Mutating a nanobody against Enhancer of rudimentary homolog

The target is Enhancer of rudimentary homolog, from Chlorellaceae.

Target sequence: MSLEDKRHTIVLLQTGRDKSSRTFSDFDSTADALTGICSMYEKLLRELNPHLAEMTYELDDLFAYLDRLPEVSMLIYDPSLDAYTPHTRAWVKKAALAQLQGLAAPMR

Starting nanobody, numbered sequentially along the chain: DVQLQASGGGSVQAGGSLRLSCVASQNVSKFLILGWYRQVPGSQRERVALIFREDPQYAGSVEGRFTISRDNAKNSIYLQMNNLKPEDSAVYYCRAHSGLTYWGQGTQVTVSS

Structure prediction before any mutation:
Amino acid sequence: MSLEDKRHTIVLLQTGRDKSSRTFSDFDSTADALTGICSMYEKLLRELNPHLAEMTYELDDLFAYLDRLPEVSMLIYDPSLDAYTPHTRAWVKKAALAQLQGLAAPMR
Amino acid sequence: DVQLQASGGGSVQAGGSLRLSCVASQNVSKFLILGWYRQVPGSQRERVALIFREDPQYAGSVEGRFTISRDNAKNSIYLQMNNLKPEDSAVYYCRAHSGLTYWGQGTQVTVSS
Repeated sequence: MSLEDKRHTIVLLQTGRDKSSRTFSDFDSTADALTGICSMYEKLLRELNPHLAEMTYELDDLFAYLDRLPEVSMLIYDPSLDAYTPHTRAWVKKAALAQLQGLAAPMR
Repeated sequence: DVQLQASGGGSVQAGGSLRLSCVASQNVSKFLILGWYRQVPGSQRERVALIFREDPQYAGSVEGRFTISRDNAKNSIYLQMNNLKPEDSAVYYCRAHSGLTYWGQGTQVTVSS
């Protein structure tokens, strides 16, 4: 795990049309934030299938879930700037793919 | 276990229309994702359209030409394909997913120029 994987990361979400549905979560690393994104979808699947011992899904299913949300983005702390940099839904999806494939670092 | 039976494929000239049907052995309303995928020999299966709960999503190449829908009373999902192009030629598979994935057997669509 590189030092960049320990960058504090904020996940910004909007789950409905109303701006009151905007929420955020913070994580000690971008890797943890990406795991959190996957966990949101996995929790939905568990709620729908409380008696299944094992569940599977394709990455495209996660992407379809994320594409339903009005807003999905990340703010990642960059120590060289002493500031958070914004990352779009497209970046988040690409980074999630990279992490699930076991690549060393999420995309910046 | 869930069985999906796809039908409605055939041969058509470019610009034509076809409607694909997929009948499920169980109530389609129980599935989180219902969709249509297609595959050309030698290529990976690609998403064409899906319904995530109640919300349809489309591949860019078919948006505006294809419409996915479902009929819960008939345990069916449909793909209305308008303004067909030769590049739409493929085997079309329906899919149902809500933690486990089920595929239909496929139905051939052939579009001649």

All structures and outcomes here are predictions from a structural model, and none has been checked by measurement.

Round 1 makes p.Leu50Ser/p.His97Asp in the nanobody, and the pair is predicted to be very harmful. In the starting design, our first template, Leu50 in CDR2 rests on the target's Ala64, and His97 in CDR3 lies against the target's Tyr57. The mutant cannot be placed reliably on the target. Serine offers less nonpolar surface, and aspartate brings a negative charge near the target's Asp61, so either could be responsible.

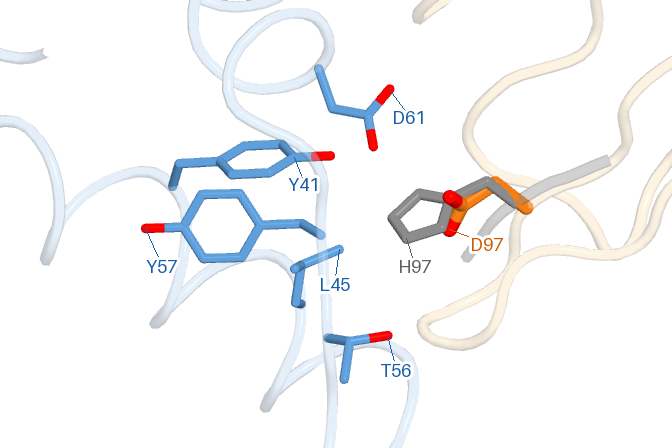
Mutation p.His97Asp, overlaid on the template's pose near target Tyr57 and Asp61, with the old side chain gray, the new one orange and target residues blue. These views use one predicted model apiece and draw its polar contacts as dashes; only those that persist from model to model count as bonds in the text.

With p.Arg53Leu/p.Gln57Glu in round 2, predicted affinity decreases sharply. The binder's Arg53 sits close to the target's Arg68, a like charge, while its Gln57 touches target Ala64 and hydrogen bonds to that residue's backbone. No dependable pose emerges for the mutant. Glutamate cannot donate a hydrogen bond as glutamine does, which may outweigh any relief from separating the arginines.

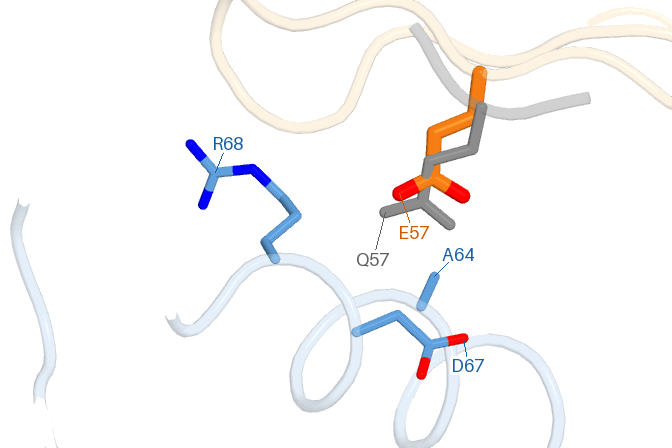
Mutation p.Gln57Glu beside target Ala64, Asp67 and Arg68.

Round 3 tries p.Phe52Tyr/p.Arg53Trp, which is computed to be strongly unfavorable. The template's Phe52, in CDR2, nestles among the target's Tyr41, Ala64, Tyr65 and Arg68. The mutant's position is uncertain, but a new hydroxyl in that patch and a bulky tryptophan next door could each disturb the fit.

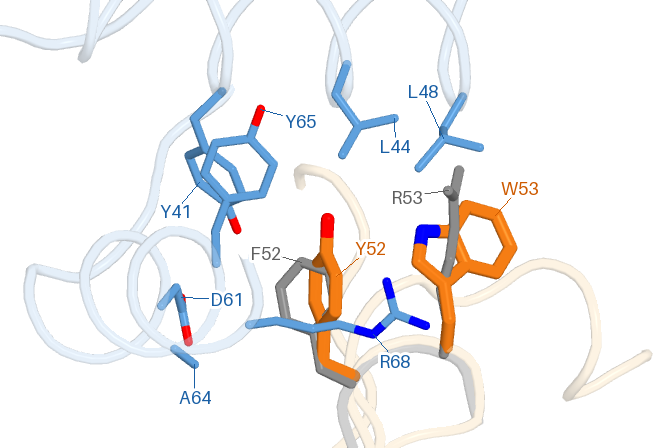
Mutations p.Phe52Tyr/p.Arg53Trp with target Tyr41, Ala64, Tyr65 and Arg68.

In round 4, p.Asp55Gln/p.Gly99Met is predicted to be highly deleterious. The binder's Asp55 forms a salt bridge with target Arg68, and its Gly99, in CDR3, makes a backbone-to-backbone hydrogen bond with target Thr56. The model finds no convincing complex after the change. Glutamine lacks the charge for the bridge, and methionine may crowd a spot where the two main chains meet.

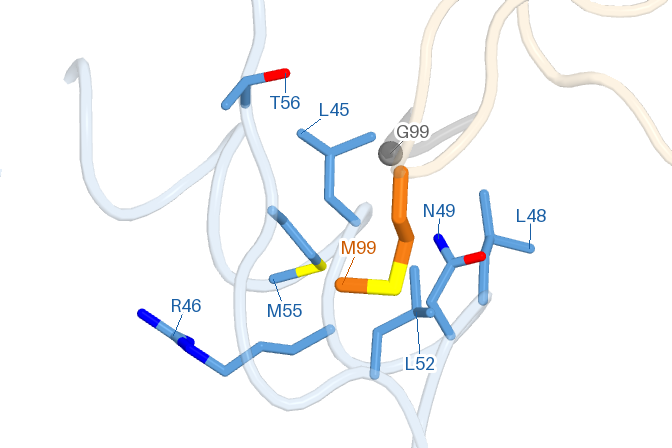
Mutation p.Gly99Met, overlaid on the template's pose near target Asn49, Leu52, Met55 and Thr56.

Round 5 brings p.Arg53His/p.Gly99Arg, and predicted affinity decreases steeply. Histidine would soften the repulsion from target Arg68, but the mutant has no trustworthy pose in which to see this. Glycine can adopt backbone angles that other residues resist, so replacing it might compromise the bond to target Thr56. The two mutations' effects cannot be separated.

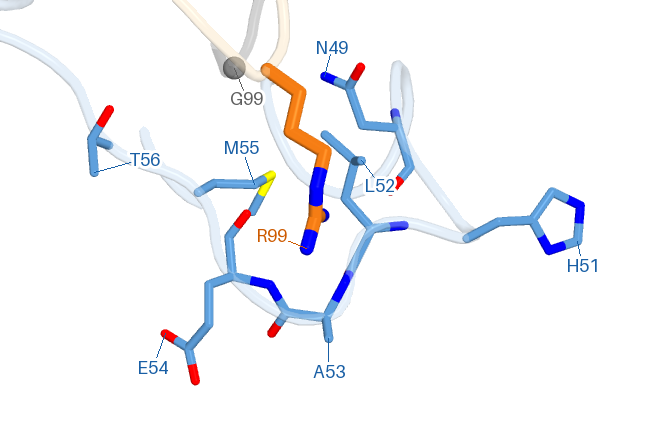
Mutation p.Gly99Arg, overlaid on the template's pose near target Leu52, Glu54, Met55 and Thr56.

The pair in round 6, p.Lys30Asp/p.Ser98Thr, is predicted to be helpful. Position 30, in CDR1, makes no lasting contact with the target as either residue. In CDR3, Thr98 keeps the hydrogen bond that Ser98 makes from its backbone to target Asn49, and also leans on target Leu48. Threonine's extra methyl group is a plausible source of the gain, though the charge reversal at 30 may contribute. This design becomes the template.

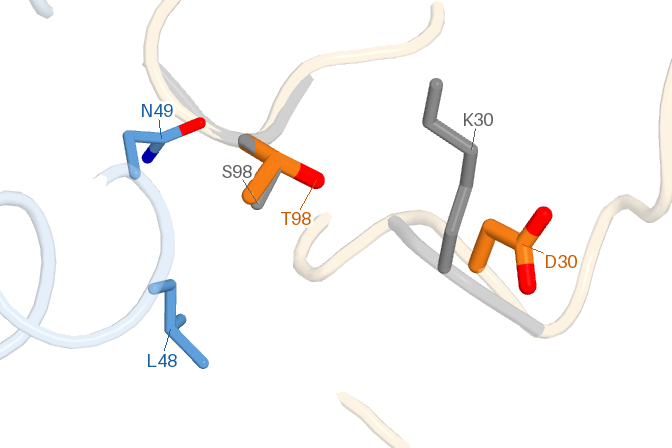
Mutations p.Lys30Asp/p.Ser98Thr, with target Leu48 and Asn49.

Round 7 tests p.Leu32Met/p.His97Tyr, computed to be unfavorable. The binder's Leu32, in CDR1, lies against target Tyr41, Leu44 and Leu48, and methionine trades Leu44 for Leu45. Tyr97 keeps the histidine's contact with target Tyr57 and its hydrogen bond to the Thr56 backbone, but gives up Leu45. Elsewhere, binder Arg47 gains a hydrogen bond to the backbone of target Asp60, binder Arg53 moves away from Arg68, and binder Phe52 loses Tyr41. The new side chains may shift how the nanobody sits, and neither is kept.

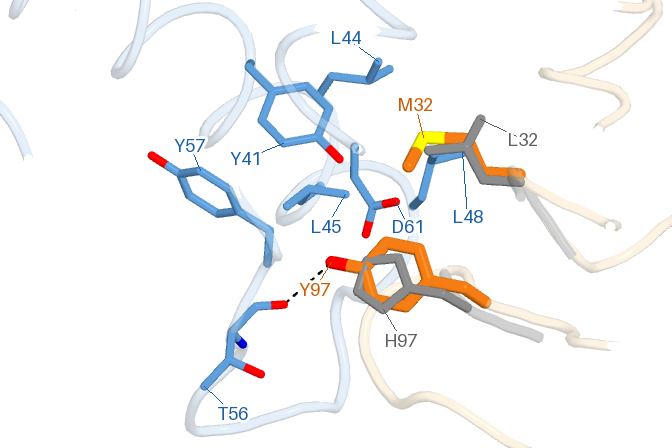
Mutations p.Leu32Met/p.His97Tyr among target Tyr41, Leu44, Leu45, Leu48 and Tyr57.

Round 8 makes a single mutation, p.Thr101Ile, and predicted affinity increases. Thr101, in CDR3, has no consistent partner, whereas isoleucine settles against the target's Thr56, Tyr57 and Glu58. Other binder residues engage too: framework Tyr37 hydrogen bonds to target Asp60, Arg95 adds a salt bridge with Glu58 to its existing one with Asp61, and His97 hydrogen bonds to Tyr41. The larger, nonpolar side chain probably anchors CDR3 on this target loop, helping the polar groups line up. Ile101 joins the template.

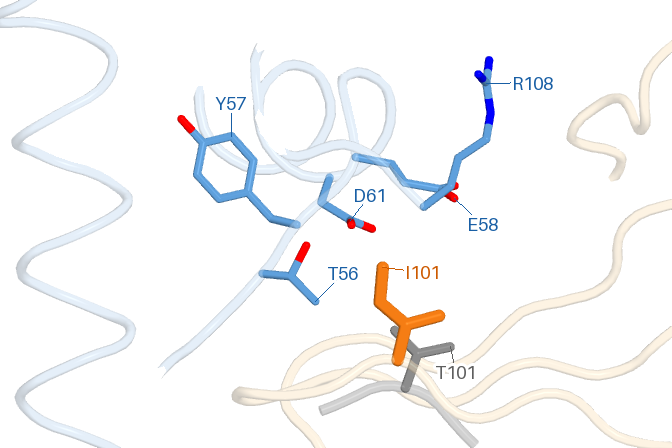
Mutation p.Thr101Ile against target Thr56, Tyr57 and Glu58.

In round 9, p.Leu50Asn/p.His97Thr is predicted to be beneficial. Asn50 only grazes target Ala64, where leucine rested. His97 has been touching target Tyr41, Leu45, Tyr57 and Asp61, with hydrogen bonds to Tyr41 and the Thr56 backbone, while threonine merely brushes Thr56 and Asp61. Binder Thr98 regains its contact with target Leu48, which had lapsed, but overall the contacts do not explain the improvement. Both mutations enter the template. These are the positions changed in round 1, so the choice of replacement evidently matters.

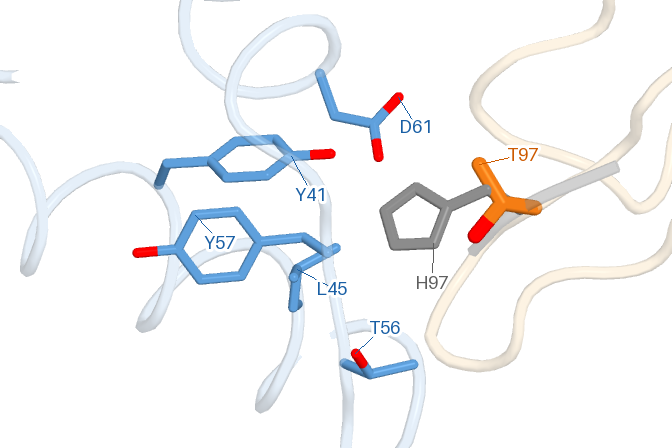
Mutation p.His97Thr with target Tyr41, Leu45, Thr56, Tyr57 and Asp61.

Round 10 introduces p.Phe52Arg alone, and it is predicted to be severely harmful. The binder loses the ring that fits among target Tyr41, Ala64, Tyr65 and Arg68, and its placement becomes unreliable. Arginine probably fills this largely nonpolar patch poorly, and it puts a positive charge beside Arg68.

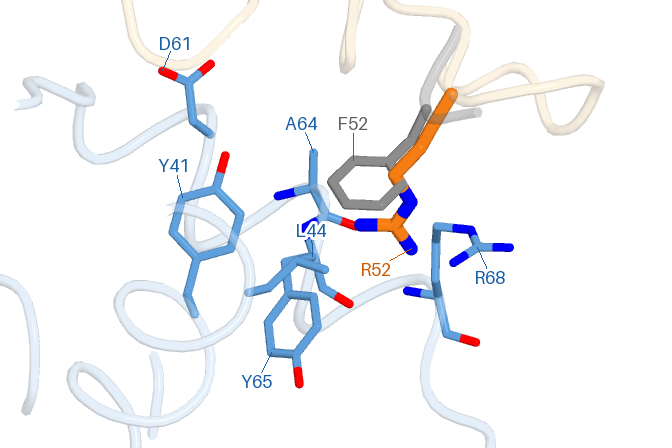
Mutation p.Phe52Arg, overlaid on the template's pose among target Tyr41, Ala64, Tyr65 and Arg68.

For p.Ile101Trp, in round 11, the computed effect is strongly unfavorable. Isoleucine lies along target Thr56, Tyr57 and Glu58, but with tryptophan no clear binding mode remains. Read with round 8, this suggests a site that welcomes a medium-sized nonpolar side chain and has no room for a broad double ring.

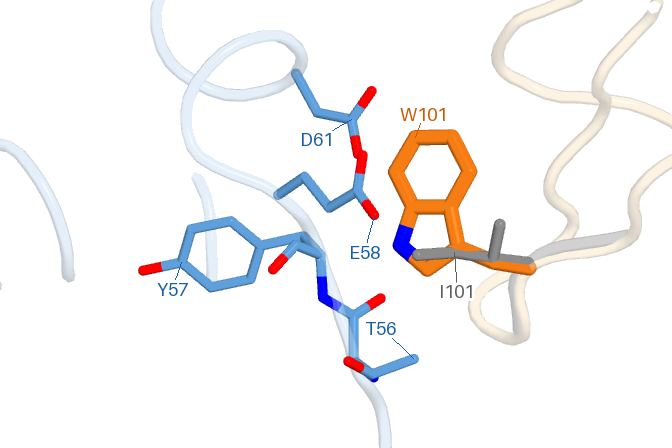
Mutation p.Ile101Trp, overlaid on the template's pose at target Thr56, Tyr57 and Glu58.

Round 12 combines p.Gly99Tyr/p.Ile101Leu, with a large decrease in predicted affinity. Both template residues meet target Thr56, glycine through its backbone and isoleucine through its side chain, and the mutant cannot be positioned with confidence. Tyrosine is the more drastic change, but leucine branches differently from isoleucine and cannot be assumed harmless.

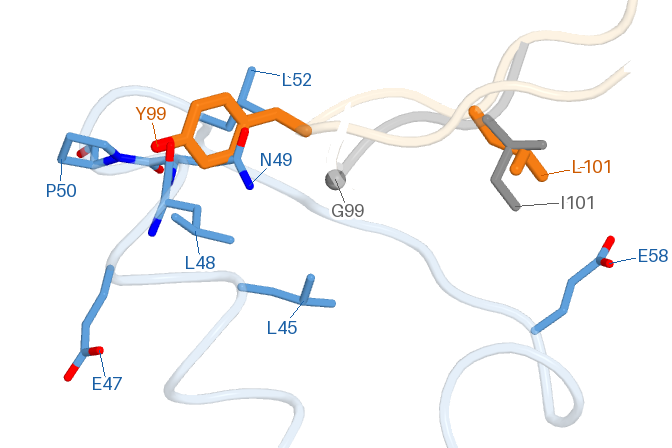
Mutations p.Gly99Tyr/p.Ile101Leu, overlaid on the template's pose near target Leu48, Asn49, Leu52 and Glu58.

Next, round 13 makes p.Arg53Phe/p.Gln57Tyr, predicted to be highly deleterious. Phe53 replaces the like-charge pairing with a ring laid against target Arg68, and binder Phe52 gains a backbone hydrogen bond to that arginine. However, the binder's new Tyr57 loses the glutamine's hold on target Ala64, hydrogen bond included, and binder Thr98 slips off target Leu48. Those losses may matter more than the better-looking contacts around Arg68.

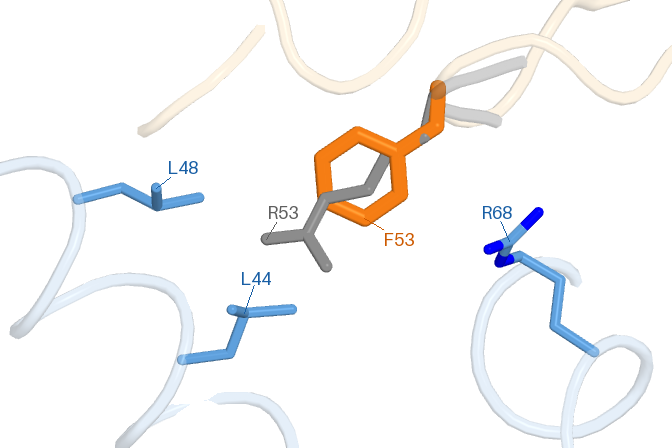
Mutation p.Arg53Phe with target Leu44, Leu48 and Arg68.

In round 14, p.Phe52Arg/p.Gln57Val is computed to be very unfavorable. The template uses both residues to cover target Ala64, and the mutant lacks a credible pose. Valine cannot supply the glutamine's side-chain hydrogen bond, but p.Phe52Arg has a similarly large effect alone, so this says little about position 57.

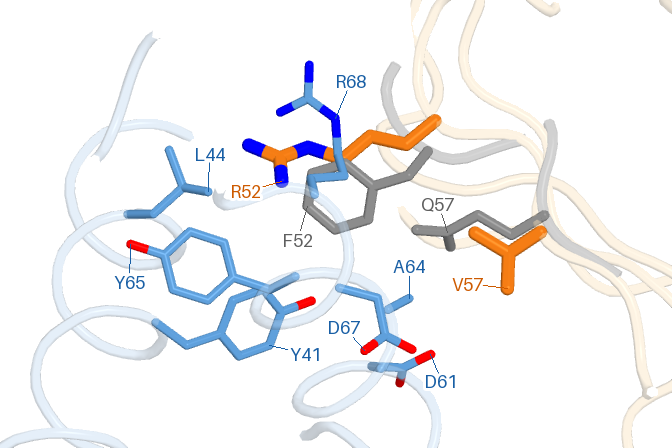
Mutations p.Phe52Arg/p.Gln57Val, overlaid on the template's pose near target Tyr41, Ala64, Tyr65 and Arg68.

Predicted affinity decreases greatly with p.Asn50Ser/p.Gly99Pro in round 15. The binder's Asn50 has only a glancing contact with target Ala64, while its Gly99 pairs with the backbone of target Thr56. The mutant's placement is unresolved. Proline restricts the main chain and has no amide hydrogen to donate, making it a natural suspect, though serine at 50 also appears in the unfavorable pair of round 1.

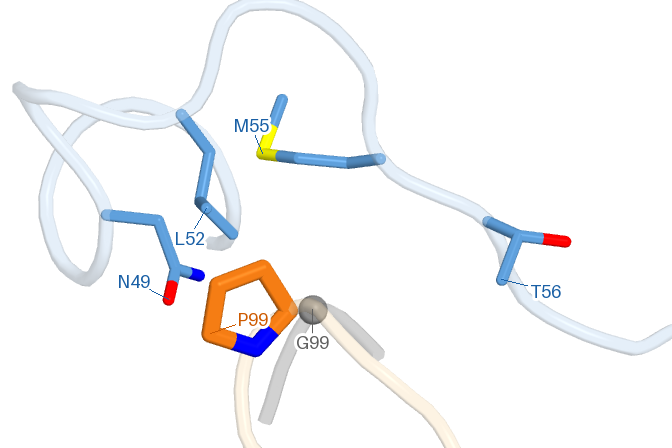
Mutation p.Gly99Pro, overlaid on the template's pose near target Asn49, Leu52, Met55 and Thr56.

Round 16 tries p.Leu32Phe/p.Thr97Ala, which is predicted to be very harmful. Phe32 keeps the leucine's contacts with target Tyr41 and Leu48 and reaches Leu44 and Tyr65 as well, while Ala97 gives up the threonine's light touch on Thr56 and Asp61. Binder Thr98 gains side-chain contact and a hydrogen bond with target Asn49. Yet binder Tyr37 loses its bond to Asp60, Phe52 loses Tyr41, and Arg53 leaves Arg68. As in round 7, a longer or bulkier residue at 32 accompanies Phe52 parting from Tyr41, hinting that the two compete for space.

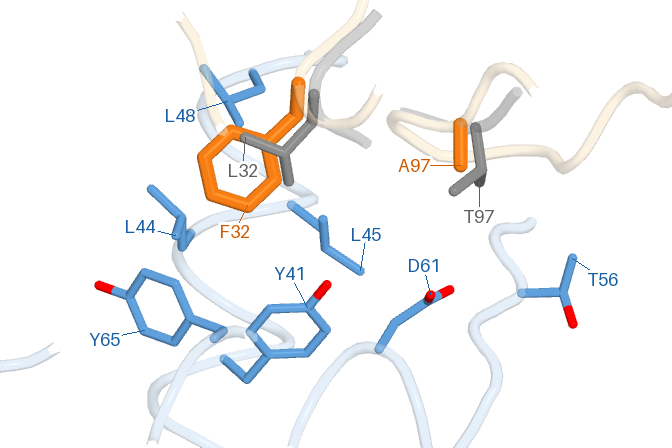
Mutations p.Leu32Phe/p.Thr97Ala among target Tyr41, Leu44, Leu48, Thr56, Asp61 and Tyr65.

With p.Ile33Trp/p.Gly99Glu, round 17 is computed to be strongly unfavorable. The binder's Ile33, in CDR1, sits against target Asp61, and Gly99 holds the backbone bond to target Thr56. The model settles on no reliable arrangement for the mutant. Tryptophan may be too large beside Asp61, and glutamate adds bulk and charge where there was no side chain.

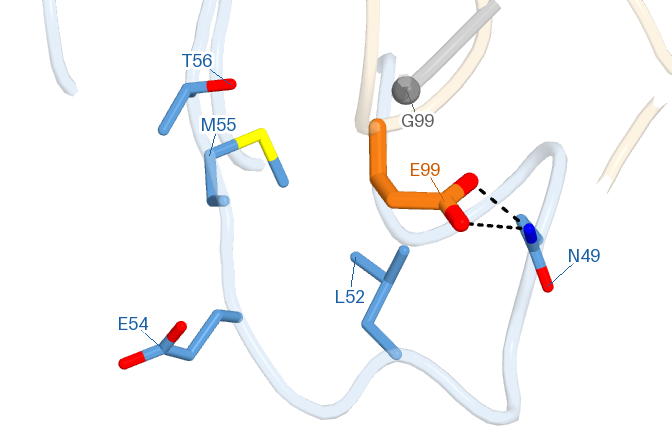
Mutation p.Gly99Glu near target Asn49, Leu52, Glu54, Met55 and Thr56.

The best design is therefore the template from round 9, carrying p.Lys30Asp/p.Leu50Asn/p.His97Thr/p.Ser98Thr/p.Thr101Ile. Its predicted affinity is far higher than that of the start, and its interface is modelled with confidence.

Final sequence: DVQLQASGGGSVQAGGSLRLSCVASQNVSDFLILGWYRQVPGSQRERVANIFREDPQYAGSVEGRFTISRDNAKNSIYLQMNNLKPEDSAVYYCRATTGLIYWGQGTQVTVSS

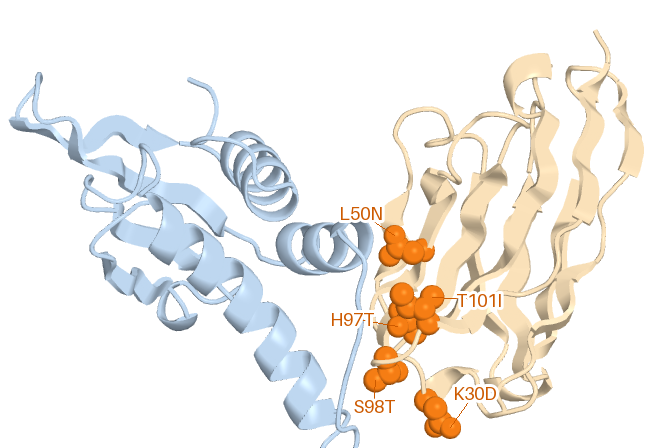
The whole final complex, with the target pale blue, the binder pale orange and side chains that differ from the start as orange spheres.

On the target's helices, the predictions favor nonpolar side chains of well-matched size: binder Leu32 on Tyr41 and Leu48, Ile33 on Asp61, and Phe52 among Tyr41, Ala64, Tyr65 and Arg68. Polar partners surround them, with binder Asp55 bridging to target Arg68, Gln57 bonding to the Ala64 backbone, Tyr37 to Asp60, and Arg95 bridging to Glu58 and Asp61.

Along the target's loop, they favor a close-fitting CDR3, with binder Thr98 at Leu48 and Asn49, Gly99 against the Thr56 backbone, Leu100 on Leu52, and Ile101 across Thr56, Tyr57 and Glu58. Isoleucine at 101 is the only gain traced to a single mutation. Asp30 with Thr98, and Asn50 with Thr97, are supported only as pairs.

The clearest things to avoid in the binder are arginine at 52 and tryptophan at 101. Replacing Gly99 or Gln57, or putting methionine or phenylalanine at 32, is also disfavored, though always alongside another mutation. Even Arg53, despite its like-charged neighbor, is never replaced in a design with higher predicted affinity. The predictions favor preserving this fit over simply adding bulk or contacts.